# Substitutions in a nanobody directed at a dynein light chain

The target is a dynein light chain from Oligohymenophorea: MENKDDRNKISVKGLDMTTDMEADAYEIALKALDRFSIEKDMAQYIKNEFDRLHEKYWHCIVGKQFGSSVTHDSKHYIYFYIGEMSFLLYRFG

The starting nanobody, numbered sequentially along its chain, is: QVQLQESGGGLVQAGGSLRLSCAASGNPSLFLLLGWYRQAPGKEREFVAAILINGRANYADSVKGRFTISRDNAKNTVYLQMNSLKPEDTAVYYCASRNRAYWGQGTQVTVSS

The predicted pose of the binder on its target:
Amino acid sequence: MENKDDRNKISVKGLDMTTDMEADAYEIALKALDRFSIEKDMAQYIKNEFDRLHEKYWHCIVGKQFGSSVTHDSKHYIYFYIGEMSFLLYRFG
Amino acid sequence: QVQLQESGGGLVQAGGSLRLSCAASGNPSLFLLLGWYRQAPGKEREFVAAILINGRANYADSVKGRFTISRDNAKNTVYLQMNSLKPEDTAVYYCASRNRAYWGQGTQVTVSS
Repeated sequence: MENKDDRNKISVKGLDMTTDMEADAYEIALKALDRFSIEKDMAQYIKNEFDRLHEKYWHCIVGKQFGSSVTHDSKHYIYFYIGEMSFLLYRFG
Repeated sequence: QVQLQESGGGLVQAGGSLRLSCAASGNPSLFLLLGWYRQAPGKEREFVAAILINGRANYADSVKGRFTISRDNAKNTVYLQMNSLKPEDTAVYYCASRNRAYWGQGTQVTVSS
């Protein structure tokens, strides 16, 4: 199975994040998609992993269609798609 | 497990150009960030450039403006276009995954005066 896990489907719509942290976001979101079928469980997994790997407190929203407006710490925000699933991930607090 | 294989090294005169390739195989989720490192004789391995799967790239100061990293996600291949080469660029160039520290075998680049 070659291009089935096609990373070409990642599309970034908003970004204020370092390259290393951005790579973590994609890796952890892909793991969430592999492990869970419910968006809430995906969001909880991603938020918990980012709290563990990077300083607290992170927030994550996962869904196919939503609007959002958030305040975030500098260099701690990303909004991206993997396929049709949207991921909002940011730190604030 | 990721397997990385470099190619495209060789001997070139100063001011010349080379294009390195890194073919990646194995678990494709590990290719989210790929990079080039180099090691000159008697020196520590140093960062050259890295590229995310979405094409966003960063470079060491010593190569900015002369080297360009790119990728072809359909082929799982990352390229390093090296222009305006200097004798100081002489090194073994390695492709690597920063997340897992997987490394290729390296390809020799030699820049003669």

All structures and binding effects here are computational predictions, not experimental measurements.

## Trial 1: N27D

The N27D mutant looks like a wash in predicted binding, so the starting design remains the parent. Neither Asn27 nor Asp27, in the binder's CDR1, makes steady contact with the target, which may be why the added charge matters little.

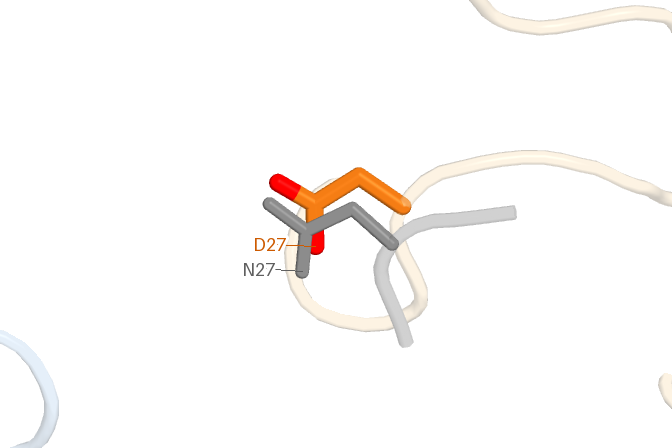
N27D, with the old side chain gray and the new one orange; target residues are blue in the close-ups, but none is near enough to draw here. Only one of the repeated predictions is pictured each time, with dashes for its possible hydrogen bonds; the text follows the consensus of the predictions, so the two can differ.

## Trial 2: L52N

Swap in L52N and the nanobody ends up a weaker predicted binder. The parent's Leu52, in CDR2, packs against target Thr19, Glu22 and Ala23, whereas the variant has no reliable pose. Even polar helix residues offer carbon atoms to pack against, and the polar amide of asparagine probably covers them poorly.

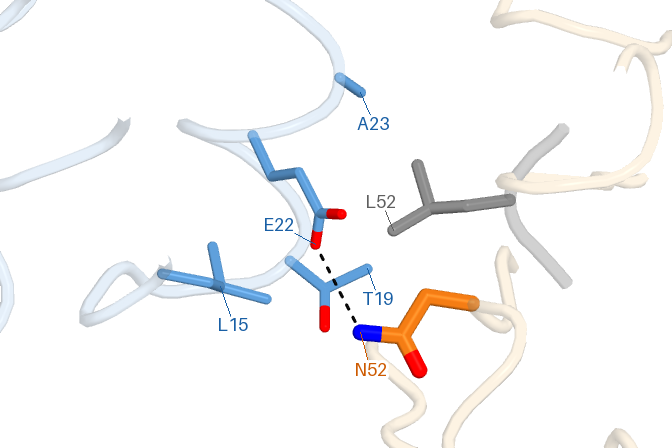
L52N beside target Leu15, Thr19, Glu22 and Ala23.

## Trial 3: R56Y

Set against the parent, R56Y is predicted to bind less well. Binder Arg56, in CDR2, lies against target Leu15 and Glu22, forms a salt bridge with Glu22 and hydrogen-bonds to the Met17 backbone. The tyrosine variant cannot be placed confidently, perhaps because a neutral ring cannot supply the salt bridge.

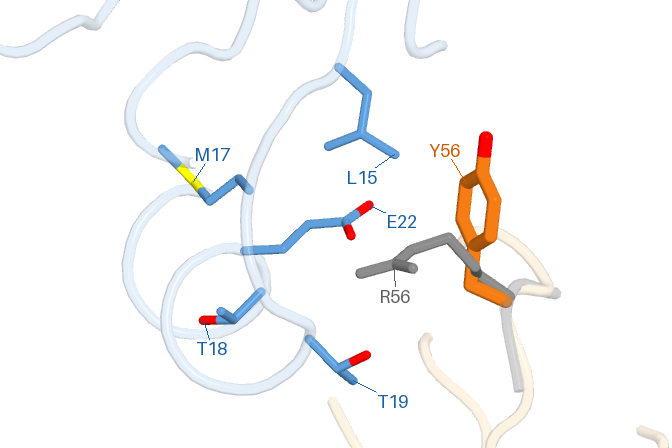
R56Y, laid onto the parent's pose, with target Leu15, Met17, Thr18, Thr19 and Glu22.

## Trial 4: R98D

The R98D mutant looks like a step backward in predicted binding. Arg98, in the binder's CDR3, forms a salt bridge with target Asp20, and with aspartate no dependable pose emerges. Reversing the charge probably turns attraction into repulsion.

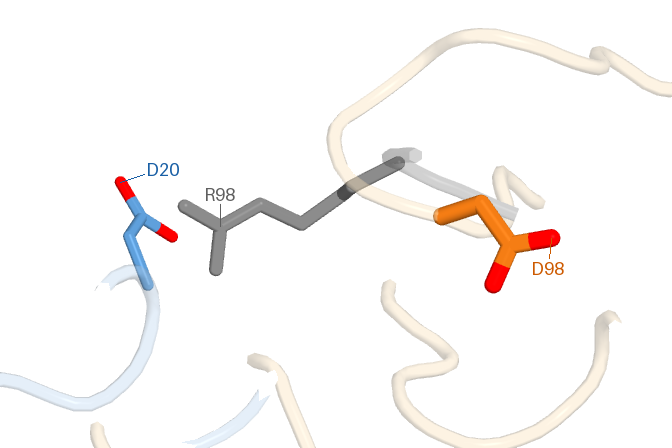
R98D near target Asp20.

## Trial 5: S29F

With S29F swapped in, the nanobody is predicted to bind more strongly and becomes the new parent. Binder Ser29, in CDR1, has no lasting contact, but Phe29 packs against target Glu27, Leu30 and Lys31. The ring probably helps by covering the leucine and the aliphatic stems of its charged neighbors. Binder Leu33 also gains packing against target Asp20, and binder Arg98 against Ala23 and Glu27.

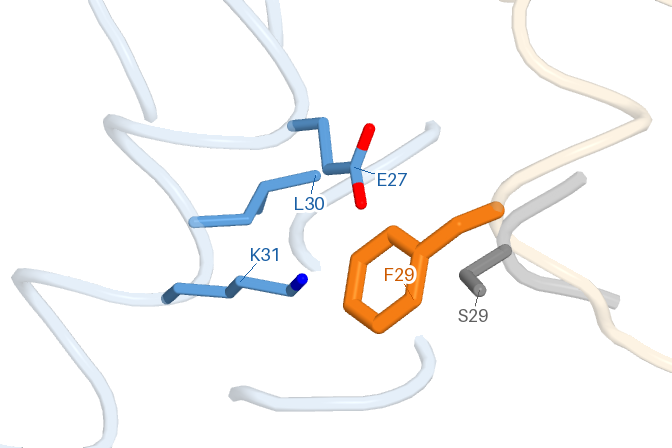
S29F with target Glu27, Leu30 and Lys31, the old binder laid onto the new pose.

## Trial 6: F31L

The F31L variant is compared with the parent, and its predicted binding is superior. Neither side chain at this CDR1 position steadily touches the target, so the contacts do not explain the gain. The parent now carries S29F+F31L.

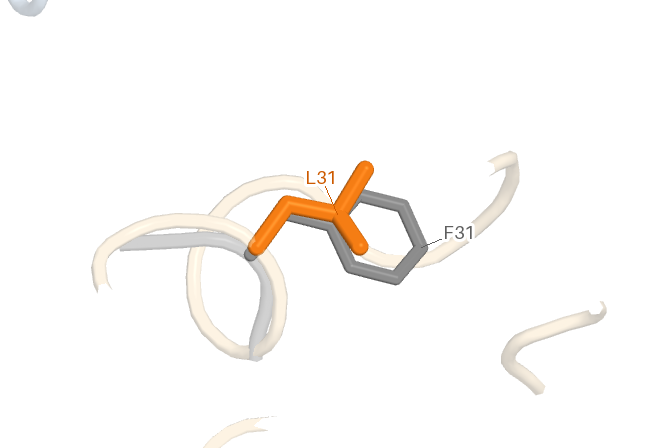
F31L, with no target residue close enough to draw.

## Trial 7: L32Y

The L32Y mutant looks like a large step backward in the prediction. Binder Leu32, in CDR1, nestles against target Arg7, Tyr26 and Glu27, while the variant's placement is uncertain. A longer, rigid ring with a polar tip may not fit the space that leucine fills.

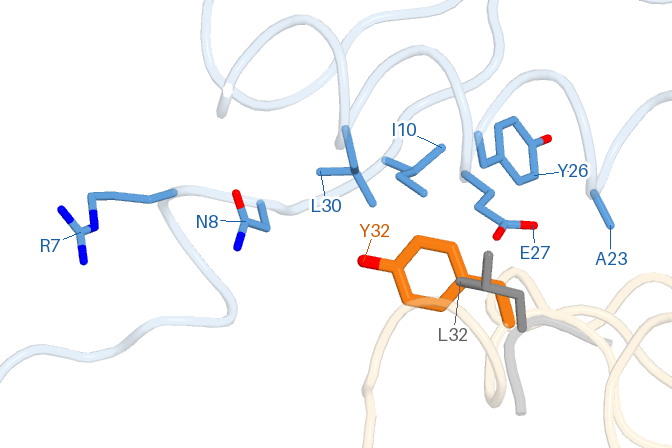
L32Y among target Arg7, Asn8, Ile10, Ala23, Tyr26, Glu27 and Leu30.

## Trial 8: L52A

Swap in L52A and predicted binding ends up much weaker. In this parent, Leu52 rests on target Tyr26 as well as Thr19, Glu22 and Ala23. The alanine variant yields no trustworthy pose, suggesting that nonpolar character is not enough without the bulk to span this patch.

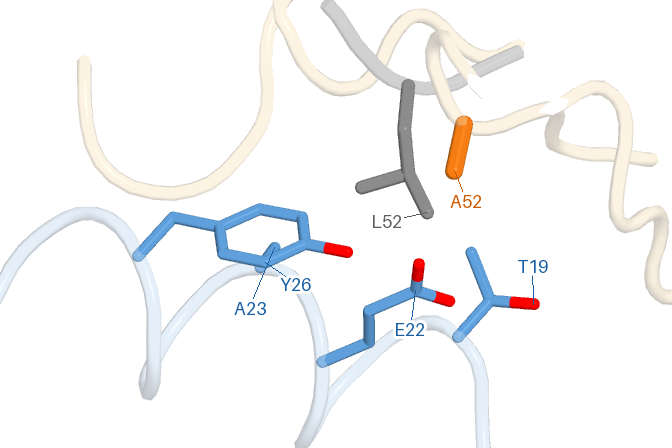
L52A facing target Thr19, Glu22, Ala23 and Tyr26.

## Trial 9: R98Y

Set against the parent, R98Y is far inferior in predicted binding. Binder Arg98 now packs against target Ala23 and Glu27 and forms salt bridges with Asp24 and Glu27. Tyr98 packs against all three and hydrogen-bonds to both carboxylates and the Asp24 backbone. Binder Asn54 and Arg56 also gain hydrogen bonds, to target Glu22 and the Met17 backbone respectively. These neutral interactions apparently cannot replace a positive charge beside two acids.

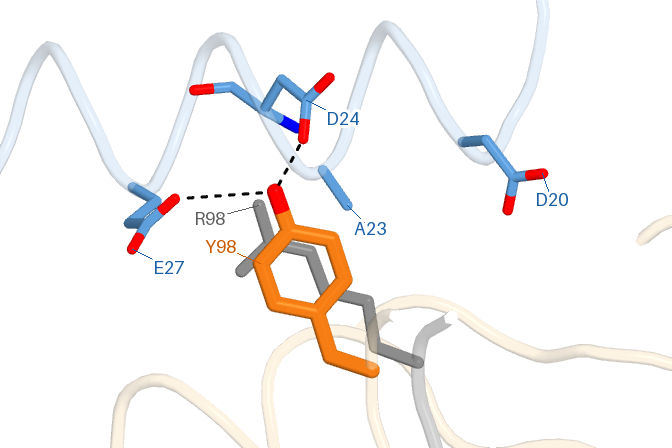
R98Y with target Asp20, Ala23, Asp24 and Glu27.

## Trial 10: L33G

The L33G mutant looks like a major setback for predicted binding. Binder Leu33, in CDR1, covers target Thr19, Asp20 and Ala23, and the glycine variant has no convincing pose. Removing the side chain probably leaves a gap and may also loosen the loop.

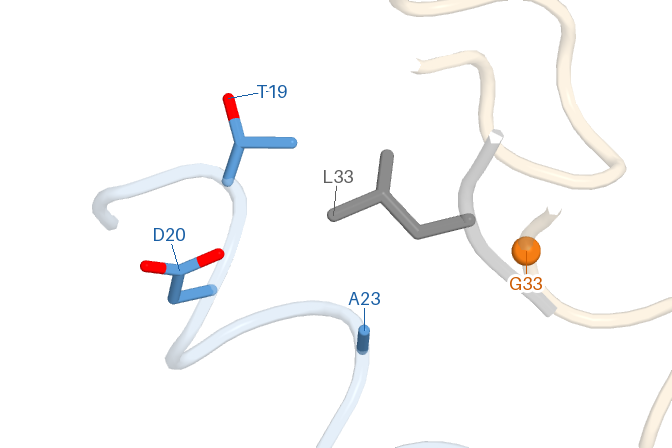
L33G opposite target Thr19, Asp20 and Ala23.

## Trial 11: L52N

Swap L52N into the current parent and it ends up a far weaker predicted binder. Leucine's packing against target Thr19, Glu22, Ala23 and Tyr26 gives way to an uncertain pose, as in trial 2. The CDR1 substitutions do not appear to make a small polar residue acceptable here.

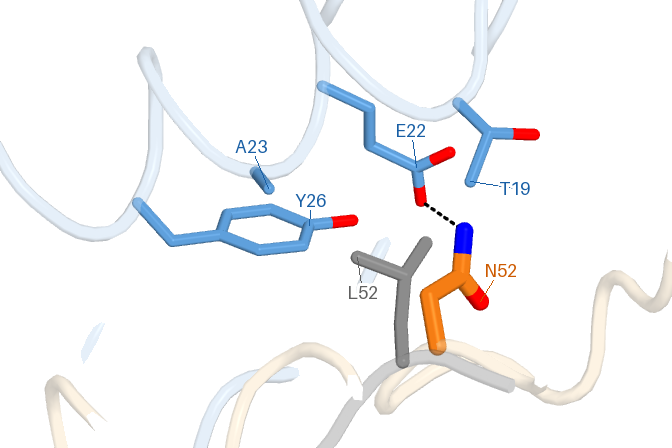
L52N with target Thr19, Glu22, Ala23 and Tyr26.

## Trial 12: R56Q

The R56Q variant is set against the parent, and its computed binding is much poorer. Binder Arg56 packs against target Leu15 and pairs with Glu22, whereas Gln56 offers only a hydrogen bond to Glu22. Binder Pro28, Leu32 and Ile53 also lose their packing against target Arg7. The salt bridge may therefore help seat the whole nanobody.

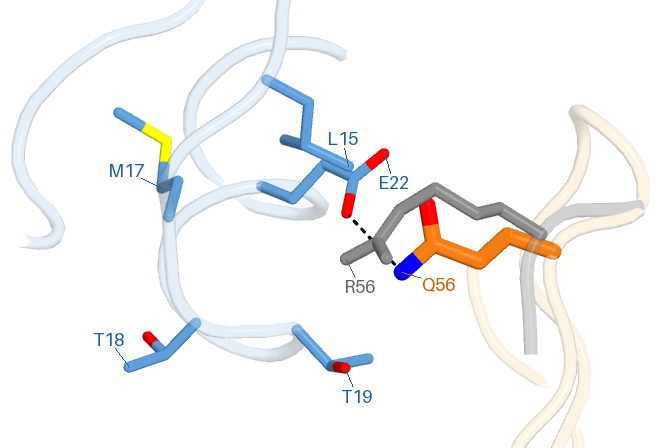
R56Q near target Leu15, Met17, Thr18, Thr19 and Glu22.

## Trial 13: F29E

The F29E mutant looks like a long step backward in predicted affinity. The ring's packing against target Glu27, Leu30 and Lys31 disappears, and binder Glu29 sits near the like charge of Glu27. Lost packing and repulsion probably both contribute. Binder Pro28, Leu32 and Ile53 again lose their packing on target Arg7, although binder Arg56 gains a hydrogen bond to the Met17 backbone and binder Arg98 gains packing on Asp24.

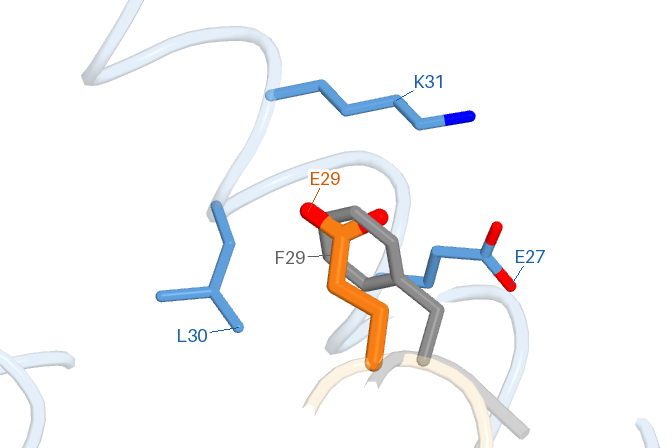
F29E beside target Glu27, Leu30 and Lys31.

## Trial 14: R98S

With R98S swapped in, the nanobody is expected to bind far more weakly. Short, neutral Ser98 makes no steady contact, giving up arginine's packing and its salt bridges with target Asp24 and Glu27. Binder Asn73 also loses a hydrogen bond to target Asn8. Position 98 seems to need both reach and charge.

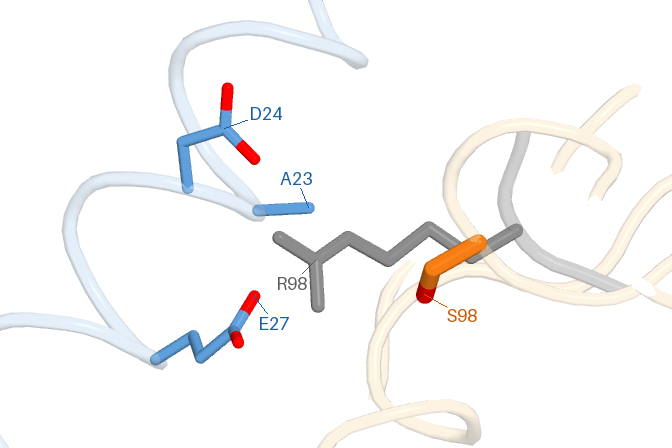
R98S with target Ala23, Asp24 and Glu27.

## Trial 15: L52P

Compared with the parent, L52P proves far inferior in modelled binding. No reliable pose replaces the one in which binder Leu52 covers target Thr19, Glu22, Ala23 and Tyr26. Proline probably lacks the reach, and it may distort the CDR2 backbone.

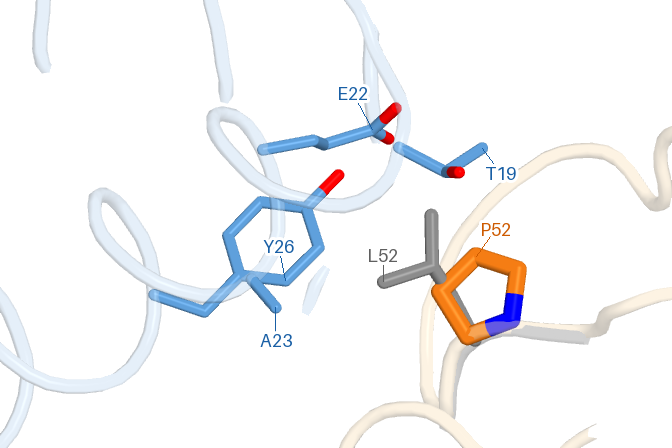
L52P, laid onto the parent's pose, with target Thr19, Glu22, Ala23 and Tyr26.

## Trial 16: R98K

The R98K mutant looks like a large improvement in predicted binding, and S29F+F31L+R98K becomes the parent. Binder Lys98 keeps arginine's salt bridges with target Asp24 and Glu27 and its packing against Ala23 and Glu27. It adds packing against Asp24, while binder Leu32 gains contact with target Leu30. Unlike aspartate, tyrosine and serine, lysine preserves the positive charge. Its smaller tip may fit better between the acids, though the modest contact changes only partly explain so large a gain.

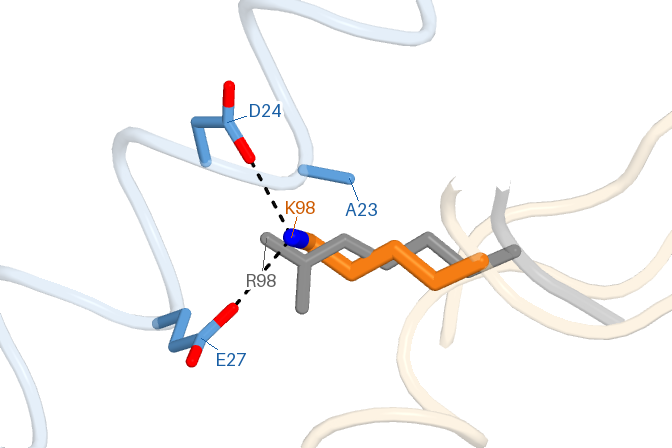
R98K with target Ala23, Asp24 and Glu27.

## Trial 17: R56L

Swap in R56L and the nanobody ends up a much weaker predicted binder. Binder Arg56 packs against target Leu15 and Glu22 and forms a salt bridge with the latter, but the leucine variant cannot be positioned with confidence. Aromatic, polar and aliphatic replacements all lose ground, pointing to the charge that each removes.

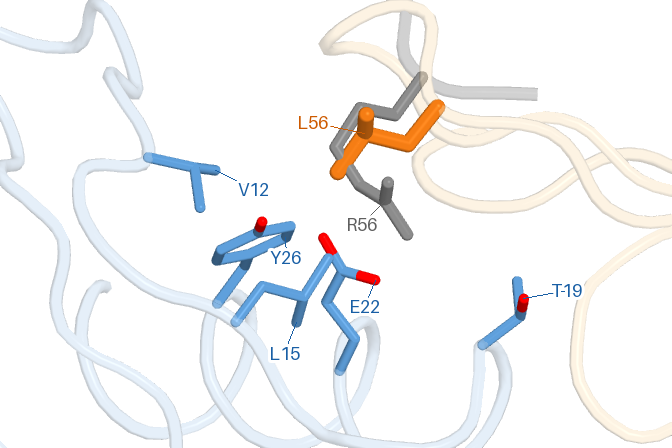
R56L among target Val12, Leu15, Thr19, Glu22 and Tyr26.

## Trial 18: L52Y

The L52Y variant is set against the parent, and its predicted binding is inferior, so the parent stands. Binder Tyr52 retains leucine's packing partners and adds hydrogen bonds to target Glu22 and the Thr19 backbone. Binder Asn54 trades its hydrogen bond to target Tyr26 for one to the Ile10 backbone, and binder Arg56 gains packing against target Val12. However, binder Phe29 loses contact with target Leu30, and binder Leu33 with target Asp20. The larger ring seems to cover the patch at the cost of shifting the interface.

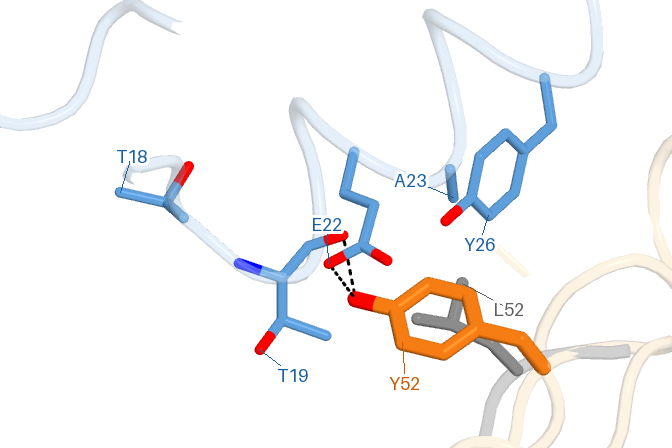
L52Y with target Thr18, Thr19, Glu22, Ala23 and Tyr26.

## The final design

The best design carries S29F+F31L+R98K, has a confidently modelled interface and is predicted to bind far better than the starting nanobody: QVQLQESGGGLVQAGGSLRLSCAASGNPFLLLLLGWYRQAPGKEREFVAAILINGRANYADSVKGRFTISRDNAKNTVYLQMNSLKPEDTAVYYCASKNRAYWGQGTQVTVSS

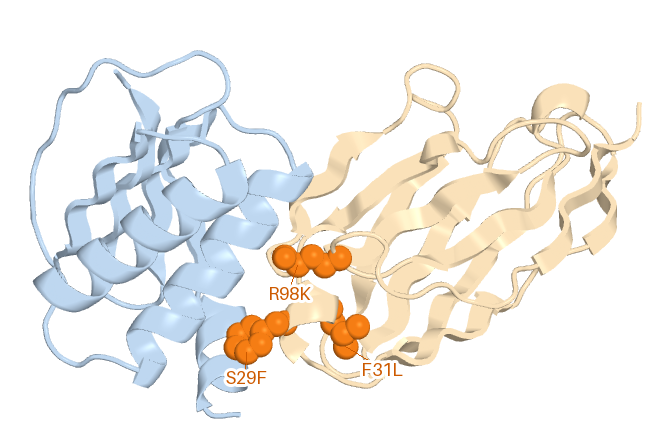
The final complex, with the target pale blue, the binder pale orange and the side chains that differ from the start as orange spheres.

## What this target wants from a binder

The predictions favor nonpolar packing along the target's helical face from Thr19 to Lys31. Binder Leu33 and Leu52 cover the region around target Ala23, Leu32 lies against Arg7, Tyr26, Glu27 and Leu30, and Phe29 extends the coverage to Lys31. Leucine outperforms every replacement tried at 32, 33 and 52, and phenylalanine beats serine and glutamate at 29. Leucine is also preferred to phenylalanine at binder position 31, for reasons the contacts do not reveal.

The predictions also favor long, positive side chains opposite the target's acids: binder Arg56 for Glu22, and Lys98, ahead of arginine, for Asp24 and Glu27. Binder Arg100 pairs with target Asp20 in the final model, although no trial tests it.

The changes to avoid are acids at binder positions 29 and 98, neutral residues at 56 and 98, smaller side chains at 33 and 52, and tyrosine at 32 or 52. In these models, extra hydrogen bonds do not make up for a lost charge or disturbed packing.